The starting design was a helical minibinder of 70 residues, set against an L,D-TPase catalytic domain-containing protein from Hyphomicrobiales. All structures here were computed models of target and binder together, and all binding outcomes were predicted from them rather than measured.

Target sequence: MRVKRSRPIVVRRAPGRPCQARVQLAHGIRPAAIGRGSVRPLKREGDGGTPLGRFPIRLVLYRADRGRRPRTSLPVRAIRDTDGWCDDPLDRNYNRLITLPSSRSAEGLKRGDHLYDLVFVLGYNDRPRMRGKGSAIFMHLARDGYTPTEGCIALSRRDLDAVLAEIRRGTEILVLR

Starting binder: MSEWTRRLMKRVAEFGKEYNVKLNQEVLDKIKKIDDDEALSEFLLDYMESITTSFEYEEFNLMFIKFFDE

Folding the sequences together gives this model.
Amino acid sequence: MRVKRSRPIVVRRAPGRPCQARVQLAHGIRPAAIGRGSVRPLKREGDGGTPLGRFPIRLVLYRADRGRRPRTSLPVRAIRDTDGWCDDPLDRNYNRLITLPSSRSAEGLKRGDHLYDLVFVLGYNDRPRMRGKGSAIFMHLARDGYTPTEGCIALSRRDLDAVLAEIRRGTEILVLR
Amino acid sequence: MSEWTRRLMKRVAEFGKEYNVKLNQEVLDKIKKIDDDEALSEFLLDYMESITTSFEYEEFNLMFIKFFDE
């Protein structure tokens, strides 16, 4: 039996605004912040770029102390104090969830701010992983004013909840320039 | 010129033919000589944006994404 491909959620760089994007959702086109490096076709670790491409959604992360468990068919994980995301290109766990503390460079996922209250982990540079091509490409909450990210895609909470409601197994994020 | 660059330039030529987009060969000859694949890709995407409609440019983006997956 042939599995029919789900309609992707399209994220396109906004005209005249290199660090913002337009996201096509069922209720309309919505603003998003993207990387300070804009949309990049061949990004590298640390360049601040949002990767051009088509990415599955691997995992939904949330703050269980700040909200209810997301309802989705995708894998869900409550963020723990010890959750980190490895961004060391030389580490065997590069671009993977790890347990803190670590002797390696990693981003802690339990933040003091609200940016990671709801997170979609995108399948960028993960199957297979290539050293230095970038790590930790997520969709998460936007800062006030939709200020640029380091490569993630950031939406308002309301629009991120709309993403959650639209996604199914096999839904992909399509990033266009 | 790398094999990657050669394959990419062939796809660009095929795209121009398929969509009836007139390509400036002098510009492409300069782009293909860029050593850094990221810089080459950036200039190529900027050039294609300048000579295509929004629909054609979206189709070019999709071709480019598919090329990466090869």

The binder sat mainly on its third and fourth helices. Its W4, E38, S41, E42, L45, F64 and F68 gathered around P41 and L42 in a target loop. Helix 4 also laid N61, L62, F64 and I65 across a largely nonpolar patch formed by the target's L52, G53, L174 and L176. Around these contacts, acidic binder residues paired with target arginines: D36 with R44, E38 with R40, E42 and D46 with R177, E49 with R13, and E58 with R12.

The first variant, L62F, changed a helix 4 leucine that rested against L174 in a target strand. Predicted binding was far weaker, and the starting design was retained. The model could not place the variant with confidence, so there were no reliable new contacts to read. Phenylalanine is hydrophobic too, but its larger, rigid ring may not have fitted the space available to leucine.

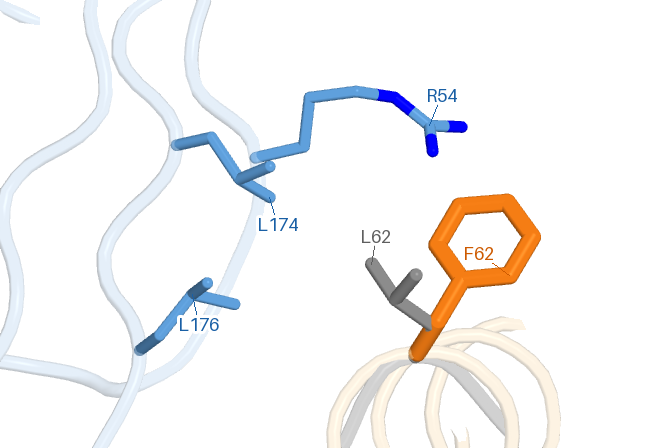
L62F is shown with the old side chain in gray, the new one in orange, and target residues R54, L174 and L176 in blue. These views use one predicted model apiece and draw its polar contacts as dashes; the text goes by what most predictions agree on, which may be fewer bonds.

E49M replaced the helix 3 glutamate that formed a salt bridge with the target's R13. It was predicted to be severely damaging and was dropped. No dependable binding arrangement emerged. Methionine cannot offer arginine a countercharge, so exchanging an acid for a nonpolar group here was a plausible cause, although this did not establish that the salt bridge itself was essential.

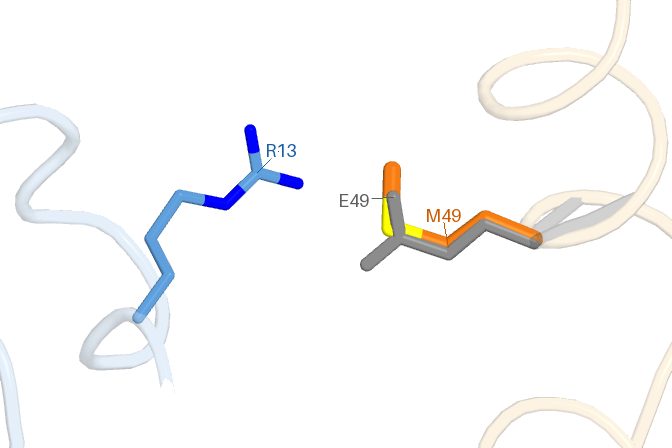
E49M is shown near target R13, with the variant laid onto the earlier design's pose.

In helix 4, N61H altered an asparagine that lay against the target's L176 and hydrogen bonded to the backbone of R177. This variant had much weaker predicted binding than the starting design and was set aside, with its position on the target uncertain. A hydrogen bond to backbone demands a particular distance and angle, which the stiff histidine ring may have been unable to supply.

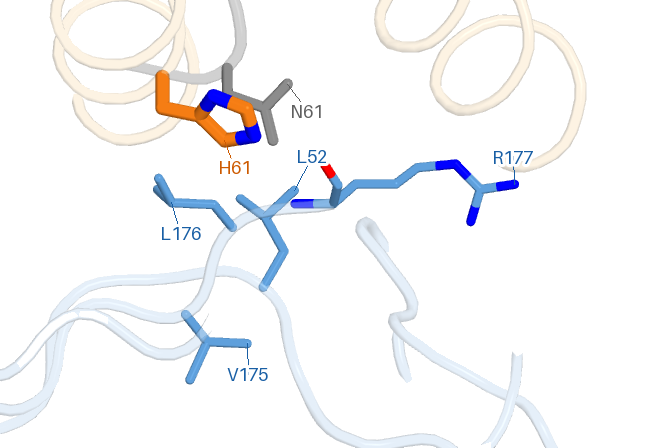
N61H is shown with target residues L52, V175, L176 and R177.

I65L exchanged the helix 4 isoleucine covering the target's L52 and G53 for its isomer. Predicted binding was weaker, so the starting design remained the best design so far. Leucine touched the same residues, while elsewhere the binder's S54 gained a hydrogen bond to target R12 and its E42 lost the salt bridge to R177. Moving the branch point of the side chain probably changed the fit and shifted how the binder sat. Glycine leaves its backbone exposed, and the shape of whatever covers it can matter considerably.

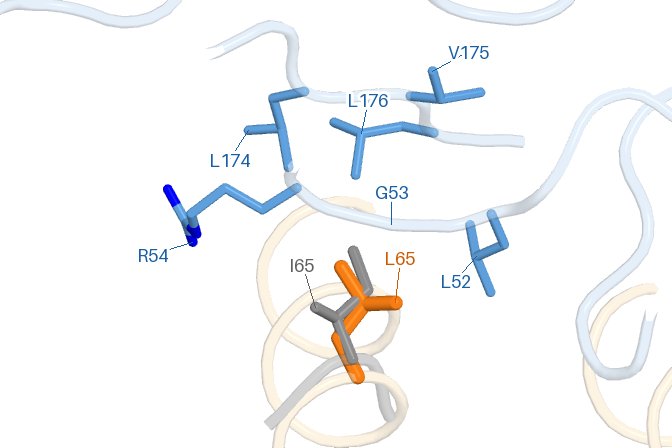
I65L is shown among target residues L52, G53, R54, L174, V175 and L176.

E38D shortened a helix 3 glutamate that paired with the target's R40, leaned on L42 and lay near the like-charged D47. The substitution was predicted to be damaging and was not kept. Aspartate preserved the R40 and L42 contacts and was no longer close to D47, but the binder's E42 came away from target P41. Perhaps reaching the same partners with a shorter side chain cost packing nearby, outweighing any relief from repulsion.

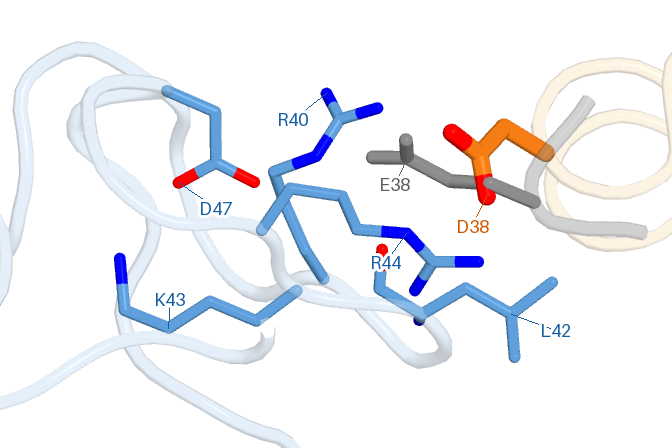
E38D is shown beside target residues R40, L42, K43, R44 and D47.

N61Q lengthened the asparagine that contacted the target's L176 and bonded to the R177 backbone. Predicted binding was stronger, and this variant became the best design so far. Glutamine retained those interactions and also packed against R177. Its extra methylene likely let the amide keep its hydrogen bond while covering more surface, with a flexibility that histidine lacked. The salt bridge from binder E49 to target R13 disappeared in this model, which suggested that this particular pairing was dispensable.

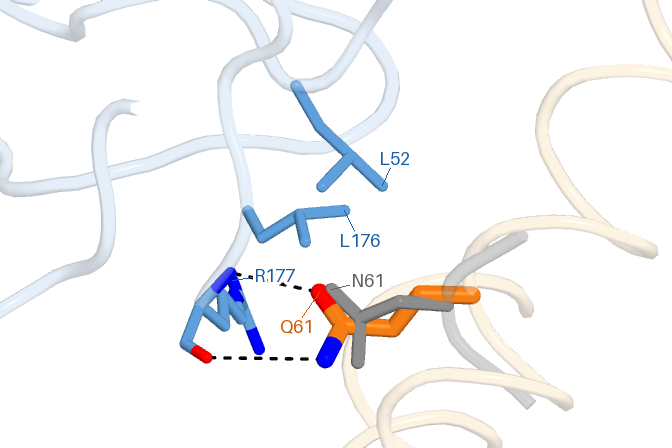
N61Q is shown with target residues L52, L176 and R177.

With N61Q carried forward, K66D reversed the charge of a helix 4 lysine that had no consistent contact with the target. The change was predicted to be tolerated, with no clear gain, and lysine stayed. The aspartate formed a salt bridge with target R54, and binder E49 regained its pairing with R13. Exposed charges are already well served by water, which may be why pairing them brought so little.

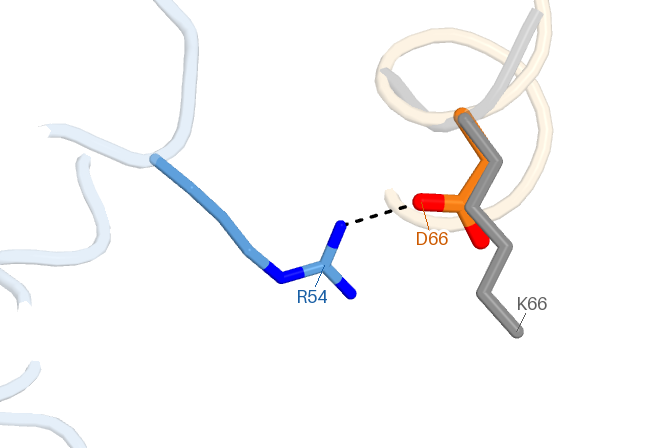
K66D is shown next to target R54.

N24D placed an acid in a binder loop, where the asparagine had made no lasting contact with the target. Predicted binding was essentially unchanged, and the substitution was left out. The aspartate found no partner either, presumably lying too far from the target's arginines for its charge to count.

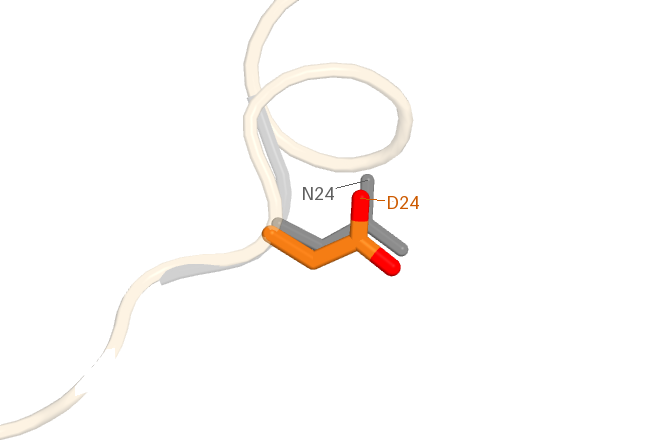
N24D is shown with no target residue close enough to be drawn.

Next door in helix 2, Q25M replaced a glutamine that also lay off the interface. Its predicted effect was neutral, leaving N61Q alone as the best design so far. Methionine did not engage the target. Elsewhere, binder E38 gained a salt bridge with target R44 and binder F64 lost contact with P41, shifts that had no obvious link to the substituted side chain.

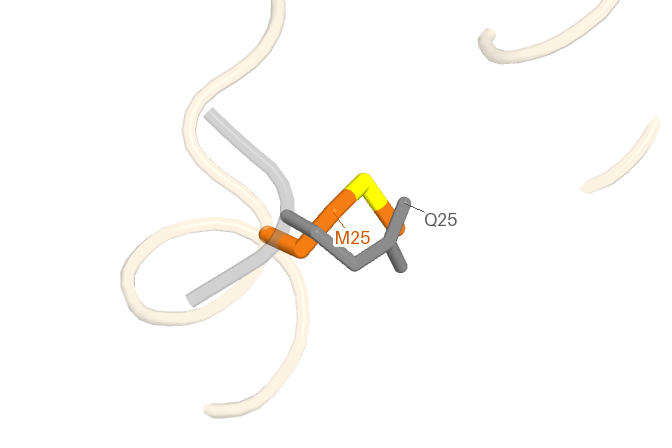
Q25M is shown in a close-up with no target residue near enough to appear.

I65Q put a polar amide in place of the isoleucine over the target's L52 and G53. Binding was predicted to be far weaker, and isoleucine was retained. The modelled complex was too uncertain to interpret, but burying an amide against a nonpolar patch would probably cost hydrogen bonds to water without replacing them. Taken with I65L, this suggested that the position needed both hydrophobic character and a particular shape.

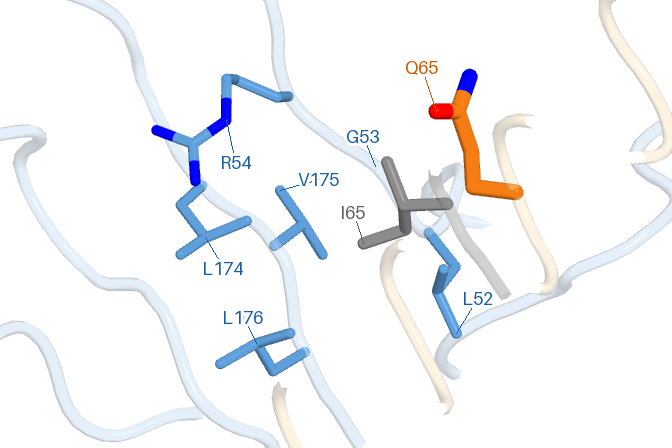
I65Q is shown among target residues L52, G53, R54, L174, V175 and L176.

D37N removed the charge from an aspartate at the start of helix 3 that only grazed the target's L42. It was predicted to be advantageous, making N61Q+D37N the best design so far. Asparagine made the same marginal contact, so the contacts did not explain the gain. One possibility was reduced charge crowding between the binder's own D36 and E38.

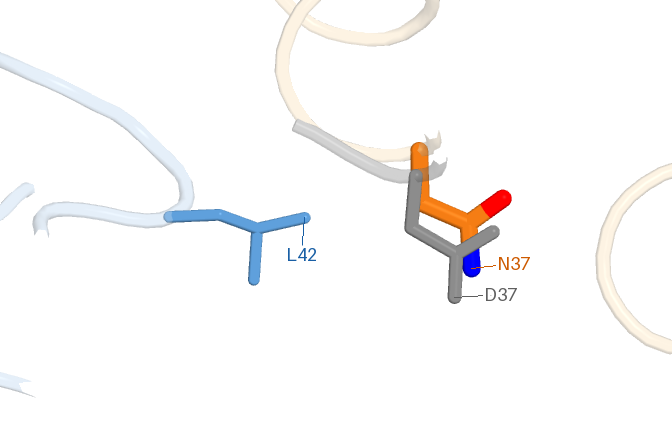
D37N is shown near target L42.

K66D was then tried on N61Q+D37N, where the lysine still had no regular target partner. Predicted binding stayed about level, and the substitution was not adopted. Aspartate again bridged to the target's R54. Seeing this in both backgrounds supported the view that the pairing formed readily but added little.

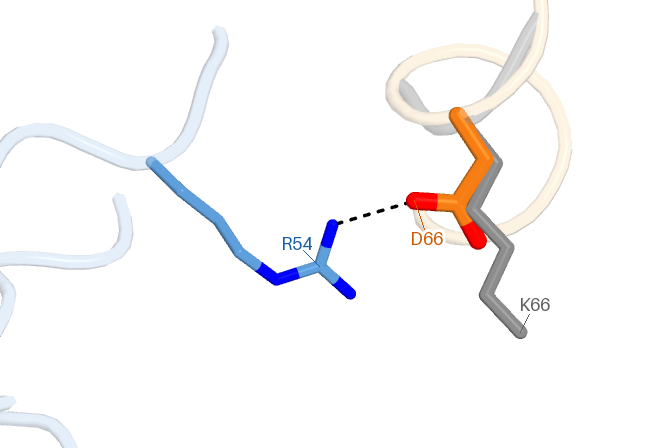
K66D is shown with target R54.

E38F put an aromatic ring in place of the glutamate, which in this background paired with the target's R40 and R44, touched L42 and sat near D47. The exchange was predicted to be tolerated without advantage, so glutamate remained. Phenylalanine lay against target L42, K43 and R44. The binder's S41 and F64 also picked up L42, while its F68 lost P41. New packing and the removal of a like charge may have offset the lost salt bridges. Since aspartate had fared worse despite keeping its charge, reach seemed to matter more here than acidity.

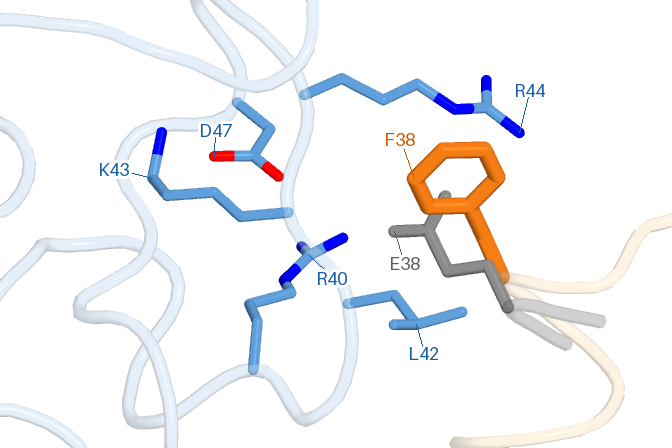
E38F is shown beside target residues R40, L42, K43, R44 and D47.

L45R introduced a positive charge at the helix 3 leucine nestled against the target's P41 and R177. Predicted binding fell sharply, and the variant was discarded. The model gave no trustworthy placement for it. Arginine would likely have spoiled the nonpolar contact with the proline while bringing a like charge up to R177.

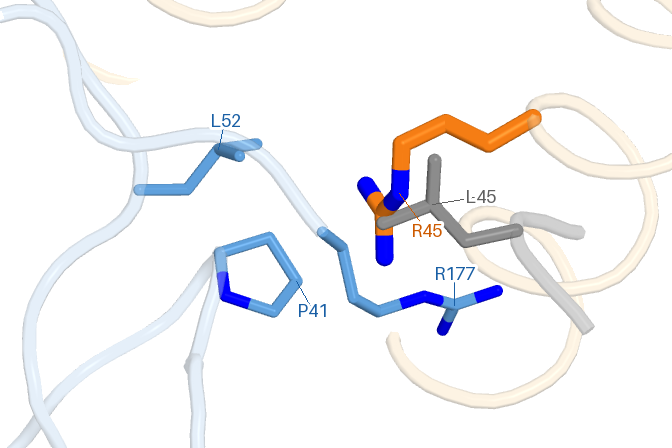
L45R is shown with target residues P41, L52 and R177.

F68V trimmed the phenylalanine near the end of helix 4 that contacted the target's P41 and L42. Stronger predicted binding made N61Q+D37N+F68V the best design so far. Valine touched only L42, but the binder's S41 and F64 now reached that leucine as well. Binder E38 was no longer near target D47, and binder L45 lost its contact with R177. The smaller side chain may have allowed the neighbouring residues to settle more closely around L42.

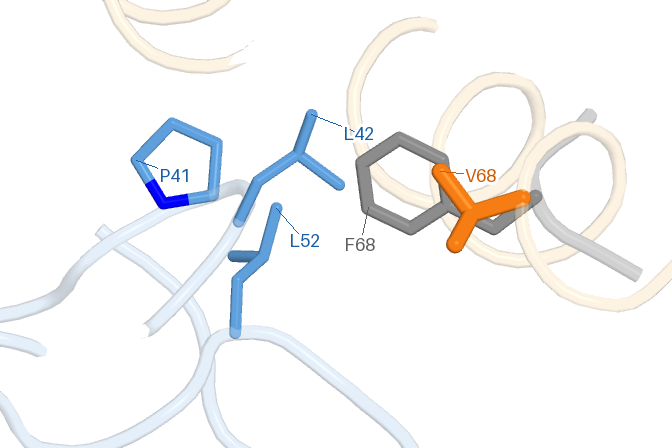
F68V is shown with target residues P41, L42 and L52.

On that background, N37P changed the asparagine that lightly brushed the target's L42. There was no appreciable difference in predicted binding, and asparagine was kept. Proline made similarly slight contact. It is often accommodated in the first turn of a helix, and its tolerance here fitted the idea that losing the aspartate's charge had mattered more than gaining an amide.

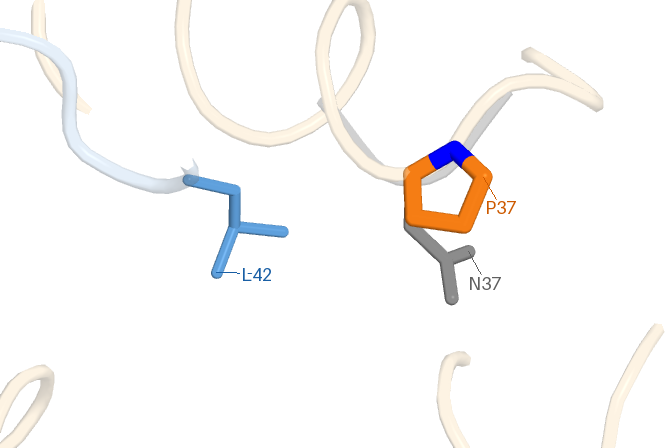
N37P is shown near target L42.

D46N neutralized the helix 3 aspartate that formed a salt bridge with the target's R177. This was predicted to be tolerated but no better, and it was not carried forward. Asparagine hydrogen bonded to R177 instead, while binder L45 regained contact with that arginine and binder E42 lost contact with P41. A neutral polar partner was apparently enough at this position.

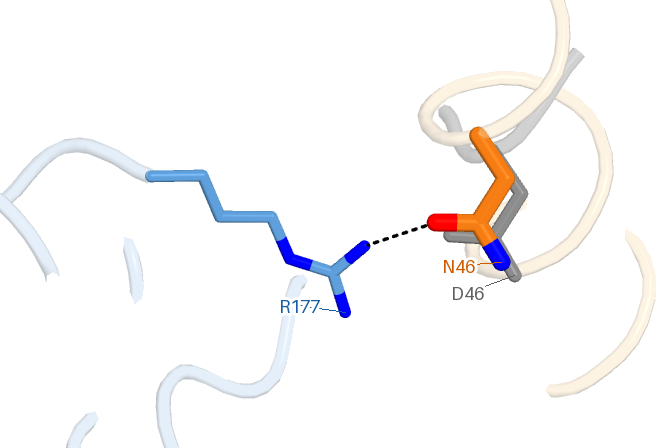
D46N is shown next to target R177.

The best design overall was D37N+N61Q+F68V, with far stronger predicted binding than the start and a confidently modelled interface.

Final binder: MSEWTRRLMKRVAEFGKEYNVKLNQEVLDKIKKIDDNEALSEFLLDYMESITTSFEYEEFQLMFIKFVDE

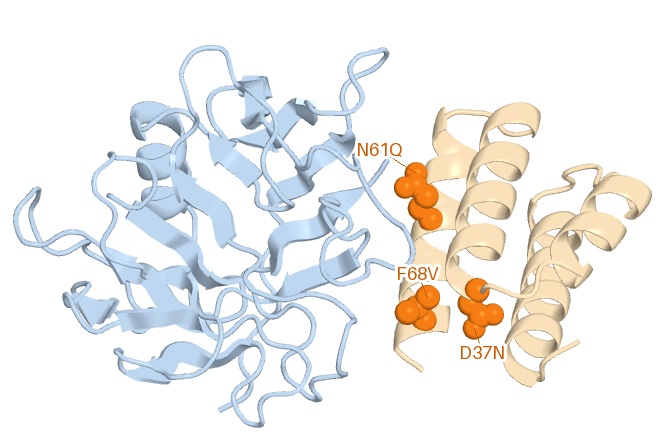
The whole final complex is shown with the target in pale blue, the binder in pale orange, and the side chains that differ from the start as orange spheres.

For this target, the predictions favored a closely fitted nonpolar core. That meant leucine at binder position 45 against target P41, leucine at 62 against L174, and isoleucine at 65 over L52 and G53. At 68, valine was preferred to phenylalanine, sharing target L42 with the binder's W4, E38, S41 and F64. Position 61 did best with glutamine, which could bond to the R177 backbone while packing on L176 and R177.

Around that core, the favored design faced the target's arginines with acids at binder positions 36, 38, 42, 46 and 58, although 36, 42 and 58 were never varied. Position 38 accepted glutamate or phenylalanine, 46 accepted an acid or its amide, and 37 did better uncharged. An added salt bridge from 66 and substitutions away from the interface brought no predicted benefit. The predictions argued against a ring in the form of histidine at 61 or phenylalanine at 62, a reshaped or polar side chain at 65, a positive charge at 45, a shortened acid at 38, and methionine in place of glutamate at 49.